The target is an ankyrin repeat domain-containing protein from Bradyrhizobium; the sequence used may represent a single domain.

Target sequence: MGRGAKTQLWHEAALGLMEAIARRVKATPSLRGTHLSGPFWNACHGGQLAAAQYLFARGADLDWPAPWSGQTPLDIAEQAGRSNVVAWLLENGAIHGKRSG

Starting nanobody: QVQLQESGGGLVQAGESLRLSCAASGGTLGDYEMGWFRQAPGKEREFVASIIWFVGFTYAMDFVKGRFTISRDNSKNTLYLQMNSLKPEDTAVYYCAAIYMGGEDYSDKDNQYWGQGTQVTVSS

This is the structural model for those sequences.
Amino acid sequence: MGRGAKTQLWHEAALGLMEAIARRVKATPSLRGTHLSGPFWNACHGGQLAAAQYLFARGADLDWPAPWSGQTPLDIAEQAGRSNVVAWLLENGAIHGKRSG
Amino acid sequence: QVQLQESGGGLVQAGESLRLSCAASGGTLGDYEMGWFRQAPGKEREFVASIIWFVGFTYAMDFVKGRFTISRDNSKNTLYLQMNSLKPEDTAVYYCAAIYMGGEDYSDKDNQYWGQGTQVTVSS
Repeated sequence: MGRGAKTQLWHEAALGLMEAIARRVKATPSLRGTHLSGPFWNACHGGQLAAAQYLFARGADLDWPAPWSGQTPLDIAEQAGRSNVVAWLLENGAIHGKRSG
Repeated sequence: QVQLQESGGGLVQAGESLRLSCAASGGTLGDYEMGWFRQAPGKEREFVASIIWFVGFTYAMDFVKGRFTISRDNSKNTLYLQMNSLKPEDTAVYYCAAIYMGGEDYSDKDNQYWGQGTQVTVSS
């Protein structure tokens, strides 16, 4: 079960702790592909370009919508003013999510 | 198991402010995203703002941007929503929510905890 490991990956991604991220992904088989999308979203929220690139390369969904808001990584990076991540997301074809307000 | 209790709602006039509180008990919040939702009569519940508890990162929907501020006090295990420049359209029951960030399915009720709600009524 990866509940604790996934929660830690969310935190590490937001903080850009690359050594911890790599170690956790390597040690936790279930943290692969689209399962990395929440942590990826949070790396973008935190403006952590290296973390975002690492997780995207391993299958995170570029346009994963946060469950409460529907905001994609592009939406949240823009709202948080993370211009380095915004530029990278656009370069890779990221899209805005559905905006309800 | 986290339990949530909202307070601070009431009746105010347009243009006034309120601060909502959400006290959490039964656990620590470090693994949770905490947020506020609201539901007006006859409408679906809608997301307002949230905070990723451990790191303190926030976001809010455009309809409240600039007027509402979400915050937390980690030592009191309490989430806040400061609501300024209130409008009649903000009238709703406001709910505090917590979602465990490690869950596989965010719609799973076992990963979500909700308060009972607090009524905010804004008169013109």

The target site spans helices bearing Trp10, His11, Ala14, Leu15, His35 and His45, and a loop bearing Trp64, Pro67 and Trp68. The starting nanobody engaged it through its three variable loops (CDR1, CDR2 and CDR3) and part of its framework. Numbering is sequential along each chain and follows no antibody scheme. All structures and binding outcomes here were predicted by computation, and none came from an assay. Each round mutated the working design, the best obtained up to that point.

## Round 1

Ile99→Pro and Tyr100→Gly, in CDR3, were predicted to weaken binding greatly. Ile99 had rested against target Trp68, while Tyr100 had contacted target Arg3 and hydrogen-bonded to its backbone. The variant could not be placed reliably on the target. Proline restricts a backbone and glycine loosens it, so the loop may have lost its shape along with those contacts.

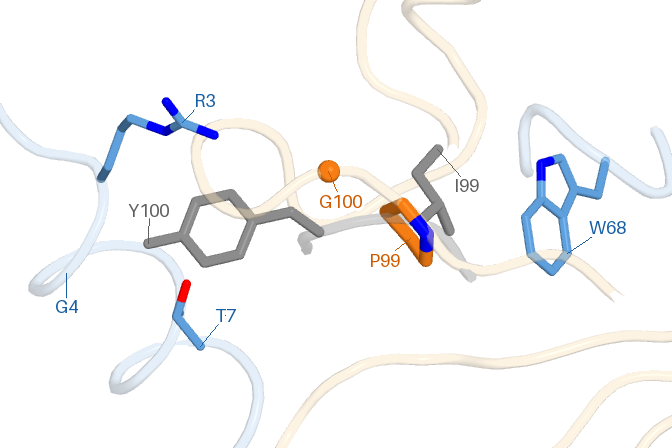
Ile99→Pro and Tyr100→Gly overlaid on the earlier pose, with old side chains gray, new ones orange, and target Arg3, Gly4, Thr7 and Trp68 blue. Dashes in these pictures mark polar contacts in a single prediction; the description keeps to bonds found in a majority of the models.

## Round 2

With Gly35→Asn in CDR1 and Phe54→Lys in CDR2, predicted affinity was lower. Gly35 had grazed target Trp68, and Phe54 had lain against target His11. No dependable pose emerged, but asparagine may have crowded the tryptophan, and lysine may have substituted poorly for a flat, nonpolar ring.

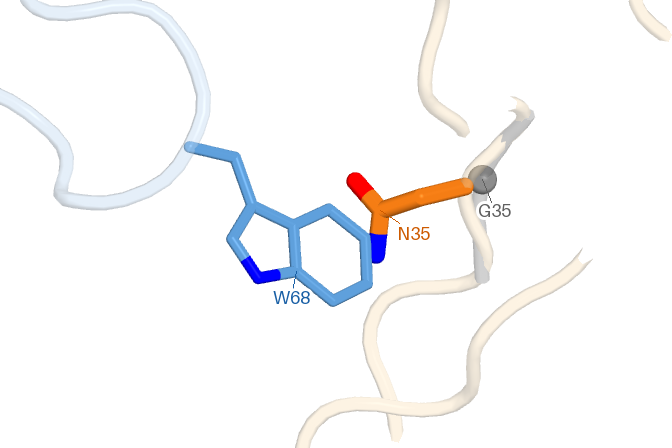
Gly35→Asn overlaid on the earlier pose beside target Trp68.

## Round 3

The CDR2 mutations Ile52→Thr and Val55→Phe were predicted to strengthen binding, and both entered the working design. Ile52 had only brushed target Asn42 and His45, whereas threonine met target Trp10. Phe55 kept valine's contacts with target Ala14 and Leu15 and added His11, suggesting that the larger side chain covered this helix better. Binder Tyr59 also left target Trp41 and gained a hydrogen bond to target Gln71.

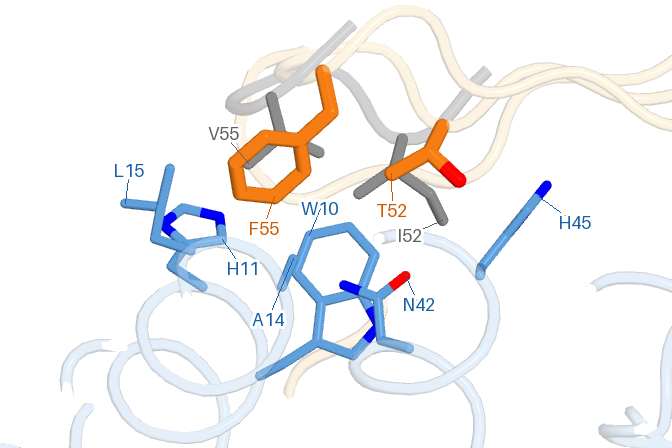
Ile52→Thr and Val55→Phe with target Trp10, His11, Ala14 and Leu15.

## Round 4

Tyr59→Val with Tyr106→Pro was expected to give a much weaker binder. In CDR2, Tyr59 had touched target Gln71, Asp75, Ile76 and Gln79; in CDR3, Tyr106 had touched target Trp64 and Pro67. The variant's placement was uncertain. Neither replacement offers tyrosine's reach or hydroxyl, so both patches probably suffered.

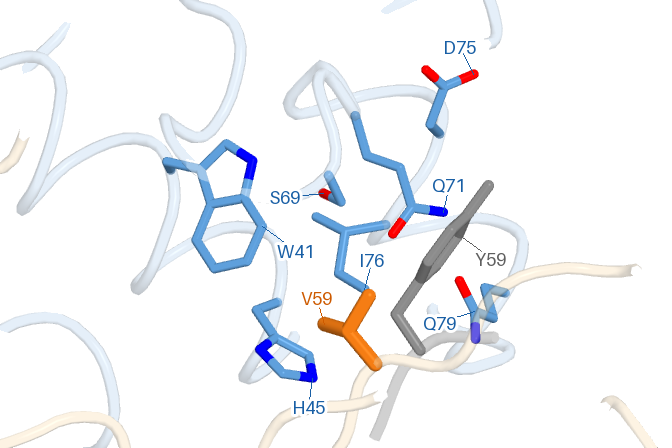
Tyr59→Val with target Gln71, Asp75, Ile76 and Gln79.

## Round 5

Predicted affinity was higher after Trp53→Leu and Met101→Tyr, which were carried forward. Trp53 in CDR2 had lacked a consistent partner, and leucine only skimmed the target. In CDR3, Met101 had contacted target Trp10 and Trp68; tyrosine lay against target Trp10, Trp64 and Pro67, with a backbone hydrogen bond to Trp10. An aromatic side chain plausibly suited this cluster of rings. The pose also shifted, however, and binder Thr52 gained a hydrogen bond to target His45, so the benefit may have been spread out.

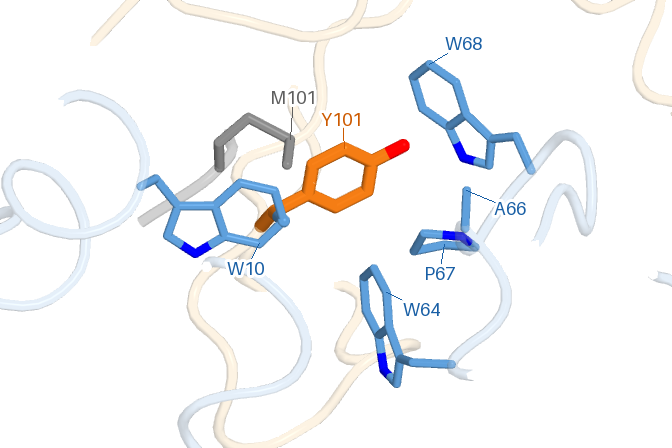
Met101→Tyr with target Trp10, Trp64, Pro67 and Trp68.

## Round 6

Phe54→His and Gly102→Arg were predicted to diminish binding sharply. Phe54 had covered target His11 and Ala14, while Gly102 in CDR3 lay at the fringe of target Lys6 and Trp10. No convincing complex was obtained. Histidine may have been too polar, or arginine too bulky and positive beside the target's lysine.

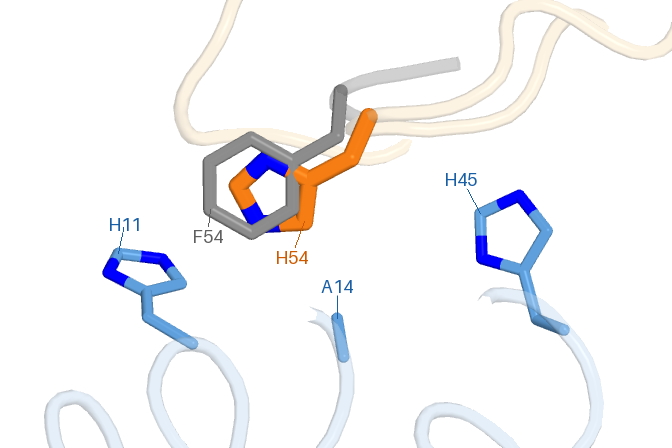
Phe54→His overlaid on the earlier pose near target His11, Ala14 and His45.

## Round 7

Combining Phe55→Gln and Phe57→Ile in CDR2 left predicted affinity far lower. Phe55, by now against target His45 and Gly46, gave way to a glutamine hydrogen-bonded to target Arg82. Ile57 kept contact with target Ala80 but exchanged His45 for Ile76 and Gln79. The new contacts apparently did not compensate for removing both rings from target His45.

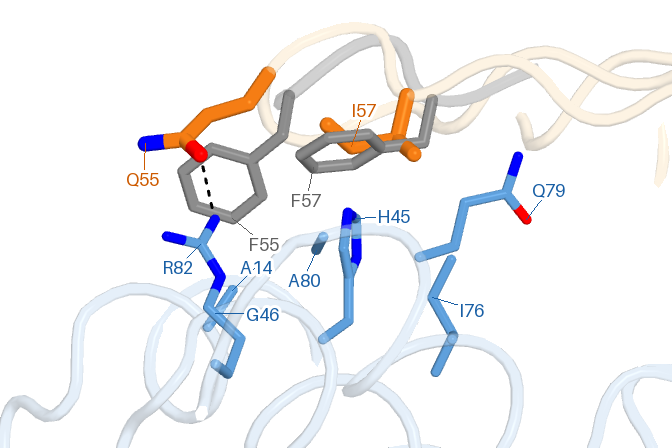
Phe55→Gln and Phe57→Ile with target His45, Gly46, Ile76, Gln79, Ala80 and Arg82.

## Round 8

Gly103→Tyr and Gln112→Tyr, in CDR3, were predicted to boost binding and joined the working design. Both original residues had made only glancing contact. Tyr103 reached target Leu31, while Tyr112 pressed against target Trp68 and hydrogen-bonded to it. These additions seemingly outweighed the loss of a salt bridge between binder Glu104 and target Lys6.

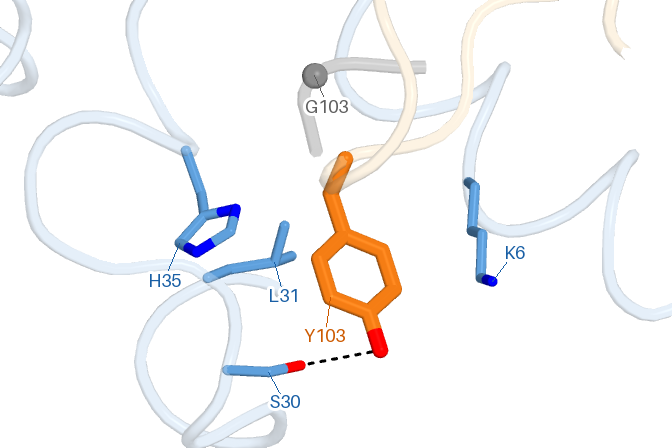
Gly103→Tyr with target Lys6, Ser30, Leu31 and His35.

## Round 9

The variant carrying Asp31→Leu and Phe57→Tyr was expected to be a far weaker binder. Asp31 in CDR1 had touched target His11 and made a backbone hydrogen bond to it; leucine held no lasting contact. Tyr57 retained phenylalanine's partners, target His45, Gln79 and Ala80, although the pose moved. Losing the CDR1 attachment may have mattered, but the added hydroxyl could not be excluded.

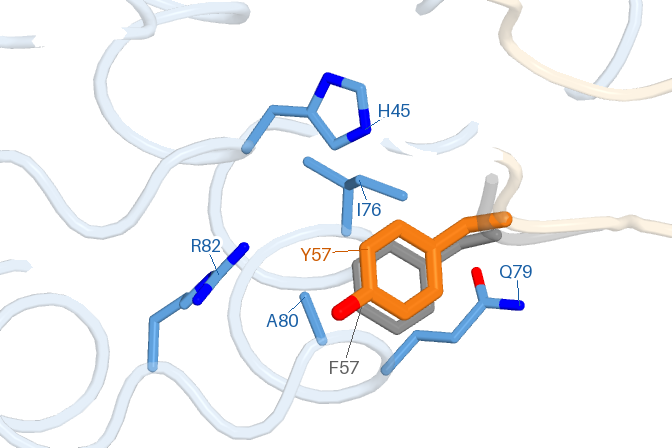
Phe57→Tyr with target His45, Gln79 and Ala80.

## Round 10

Thr58→Tyr in CDR2 and Glu104→Thr in CDR3 were predicted to weaken binding severely. Position 58 kept its backbone hydrogen bond to target Gln79, and position 104 still touched target His35, so the local contacts did not explain the result. Elsewhere, binder Thr52 lost its hydrogen bond to target His45.

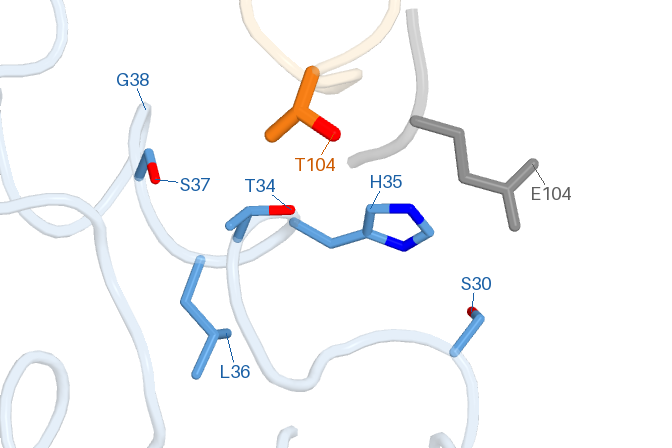
Glu104→Thr with target Ser30, Thr34 and His35.

## Round 11

Predicted affinity was lower with Phe54→Tyr and Tyr101→Trp. Tyr54 gained a hydrogen bond to target His11 but lost target Leu15, and binder Asp31 lost its backbone hydrogen bond to that same histidine. Trp101 added target Trp64 and Ala66 to its predecessor's contacts. The broader coverage may have been worth less than the original fit around target His11.

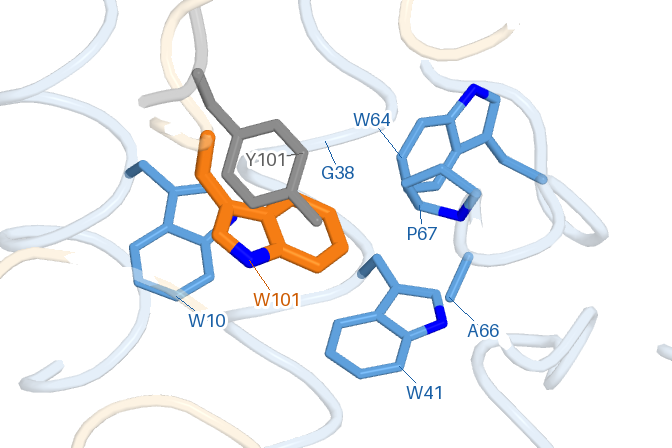
Tyr101→Trp with target Trp10, Trp64, Ala66 and Pro67.

## Round 12

Phe54→Leu and Tyr103→Asn were predicted to diminish binding. Phe54 had spanned target His11, Ala14 and Leu15, of which leucine reached only the last. Asn103 gave up target Leu31 and scarcely met target Lys6. Both smaller side chains probably left useful surface uncovered.

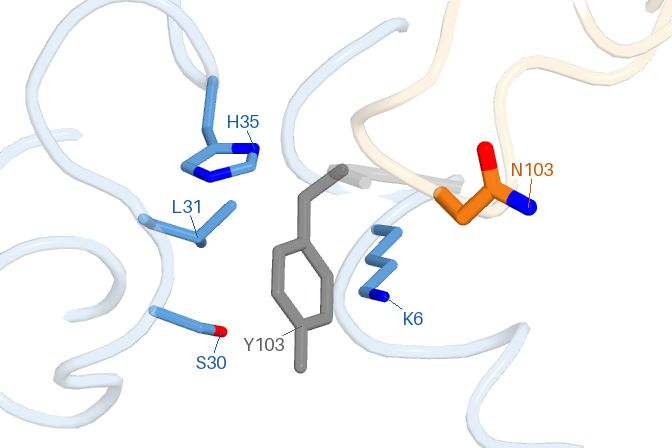
Tyr103→Asn with target Lys6, Ser30, Leu31 and His35.

## Round 13

After Thr52→His and Phe54→Thr, predicted affinity was much lower. The variant found no trustworthy pose. Histidine may have been too large to reproduce Thr52's hydrogen bond to target His45, and threonine at position 54 too short to bridge target His11, Ala14 and Leu15.

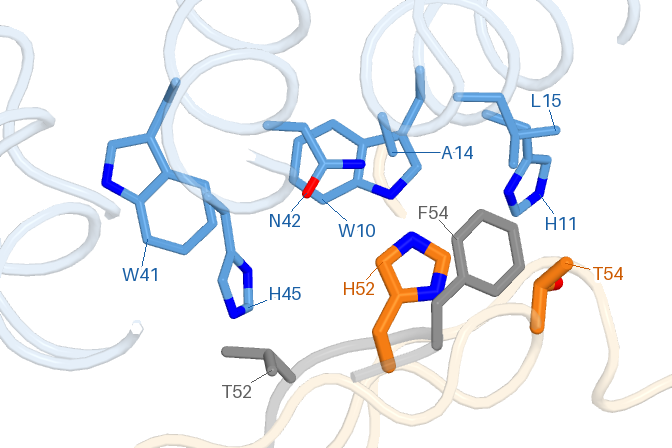
Thr52→His and Phe54→Thr overlaid on the earlier pose near target His11, Ala14, Leu15 and His45.

## Round 14

A weaker binder was expected from Tyr101→Met and Glu104→Ala. The restored methionine touched target Trp41 and Trp64 as well as Trp10 and Pro67, whereas alanine lost glutamate's contact with target His35. The outcome agreed with a preference for tyrosine at position 101, though shortening residue 104 could equally have been responsible.

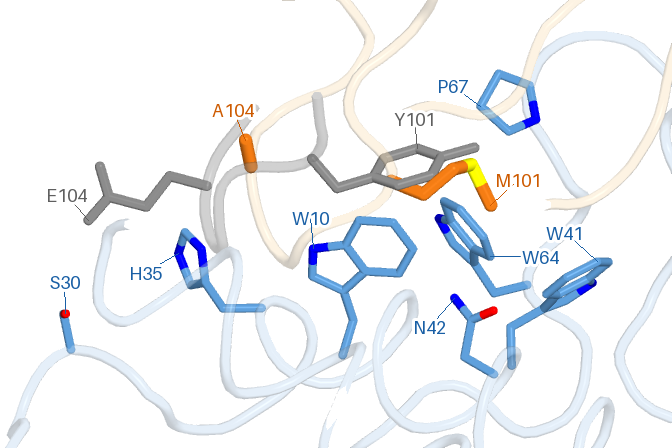
Tyr101→Met and Glu104→Ala with target Trp10, His35, Trp41, Trp64 and Pro67.

## Round 15

Tyr103→Trp and Tyr106→Gln were predicted to weaken binding greatly. Trp103 still met target Leu31. Tyr106, however, had nestled among target Trp10, His35, Gly38, Pro39 and Trp64, hydrogen-bonding to the His35 backbone. Glutamine maintained none of this and the pose shifted, making position 106 the likelier cause.

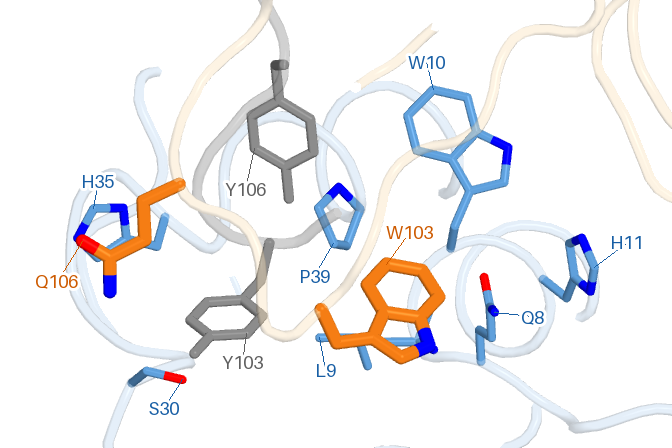
Tyr103→Trp and Tyr106→Gln with target Trp10, Ser30, His35 and Pro39.

## Round 16

With Phe55→Leu and Asn111→Leu, predicted affinity was far lower. Phe55 had rested on target His45 and Gly46, while Asn111 in CDR3 had no regular target partner. The variant could not be positioned with confidence. Leucine may have lacked the flat face useful at position 55, or disturbed the loop at position 111.

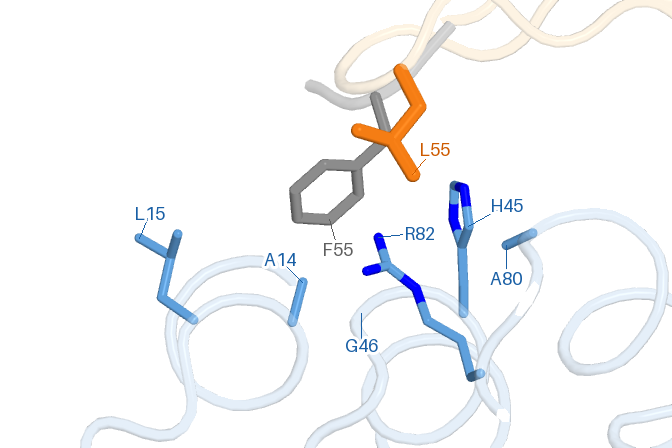
Phe55→Leu with target Ala14, Leu15, His45 and Gly46.

## The final design

The best design was that of round 8, carrying Ile52→Thr, Trp53→Leu, Val55→Phe, Met101→Tyr, Gly103→Tyr and Gln112→Tyr. Its interface was modelled with confidence, and it was expected to be a much stronger binder than the starting nanobody.

Final sequence: QVQLQESGGGLVQAGESLRLSCAASGGTLGDYEMGWFRQAPGKEREFVASITLFFGFTYAMDFVKGRFTISRDNSKNTLYLQMNSLKPEDTAVYYCAAIYYGYEDYSDKDNYYWGQGTQVTVSS

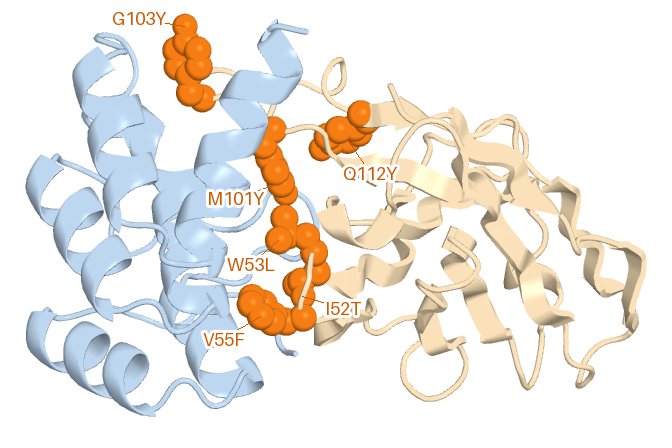
The final complex, with the target pale blue, the binder pale orange and side chains that differ from the start as orange spheres.

Because mutations came in pairs, preferences at single positions remain inferences. In CDR2, the predictions favored phenylalanine at position 54 over target His11, Ala14 and Leu15, and phenylalanines at 55 and 57 around target His45. They also favored a small hydrogen-bonding threonine at 52 beside that histidine, and tyrosine at 59 near target Gln71.

In CDR3, they favored tyrosines, whose rings can cover nonpolar surface while offering a hydrogen bond: 101 and 106 around target Trp10, 103 on target Leu31, and 112 on target Trp68. Binder Glu33, Phe37, Phe47, Ser50, Ala97 and Ile99 also surrounded that loop tryptophan, while binder Asp31 and Glu104 met target His11 and His35, respectively.

Overall, the predictions favored placing aromatic rings where smaller side chains already reached the target. They argued against replacing well-seated rings with aliphatic or polar side chains, introducing proline into CDR3, or assuming that a larger ring or an extra hydrogen bond would improve an existing fit.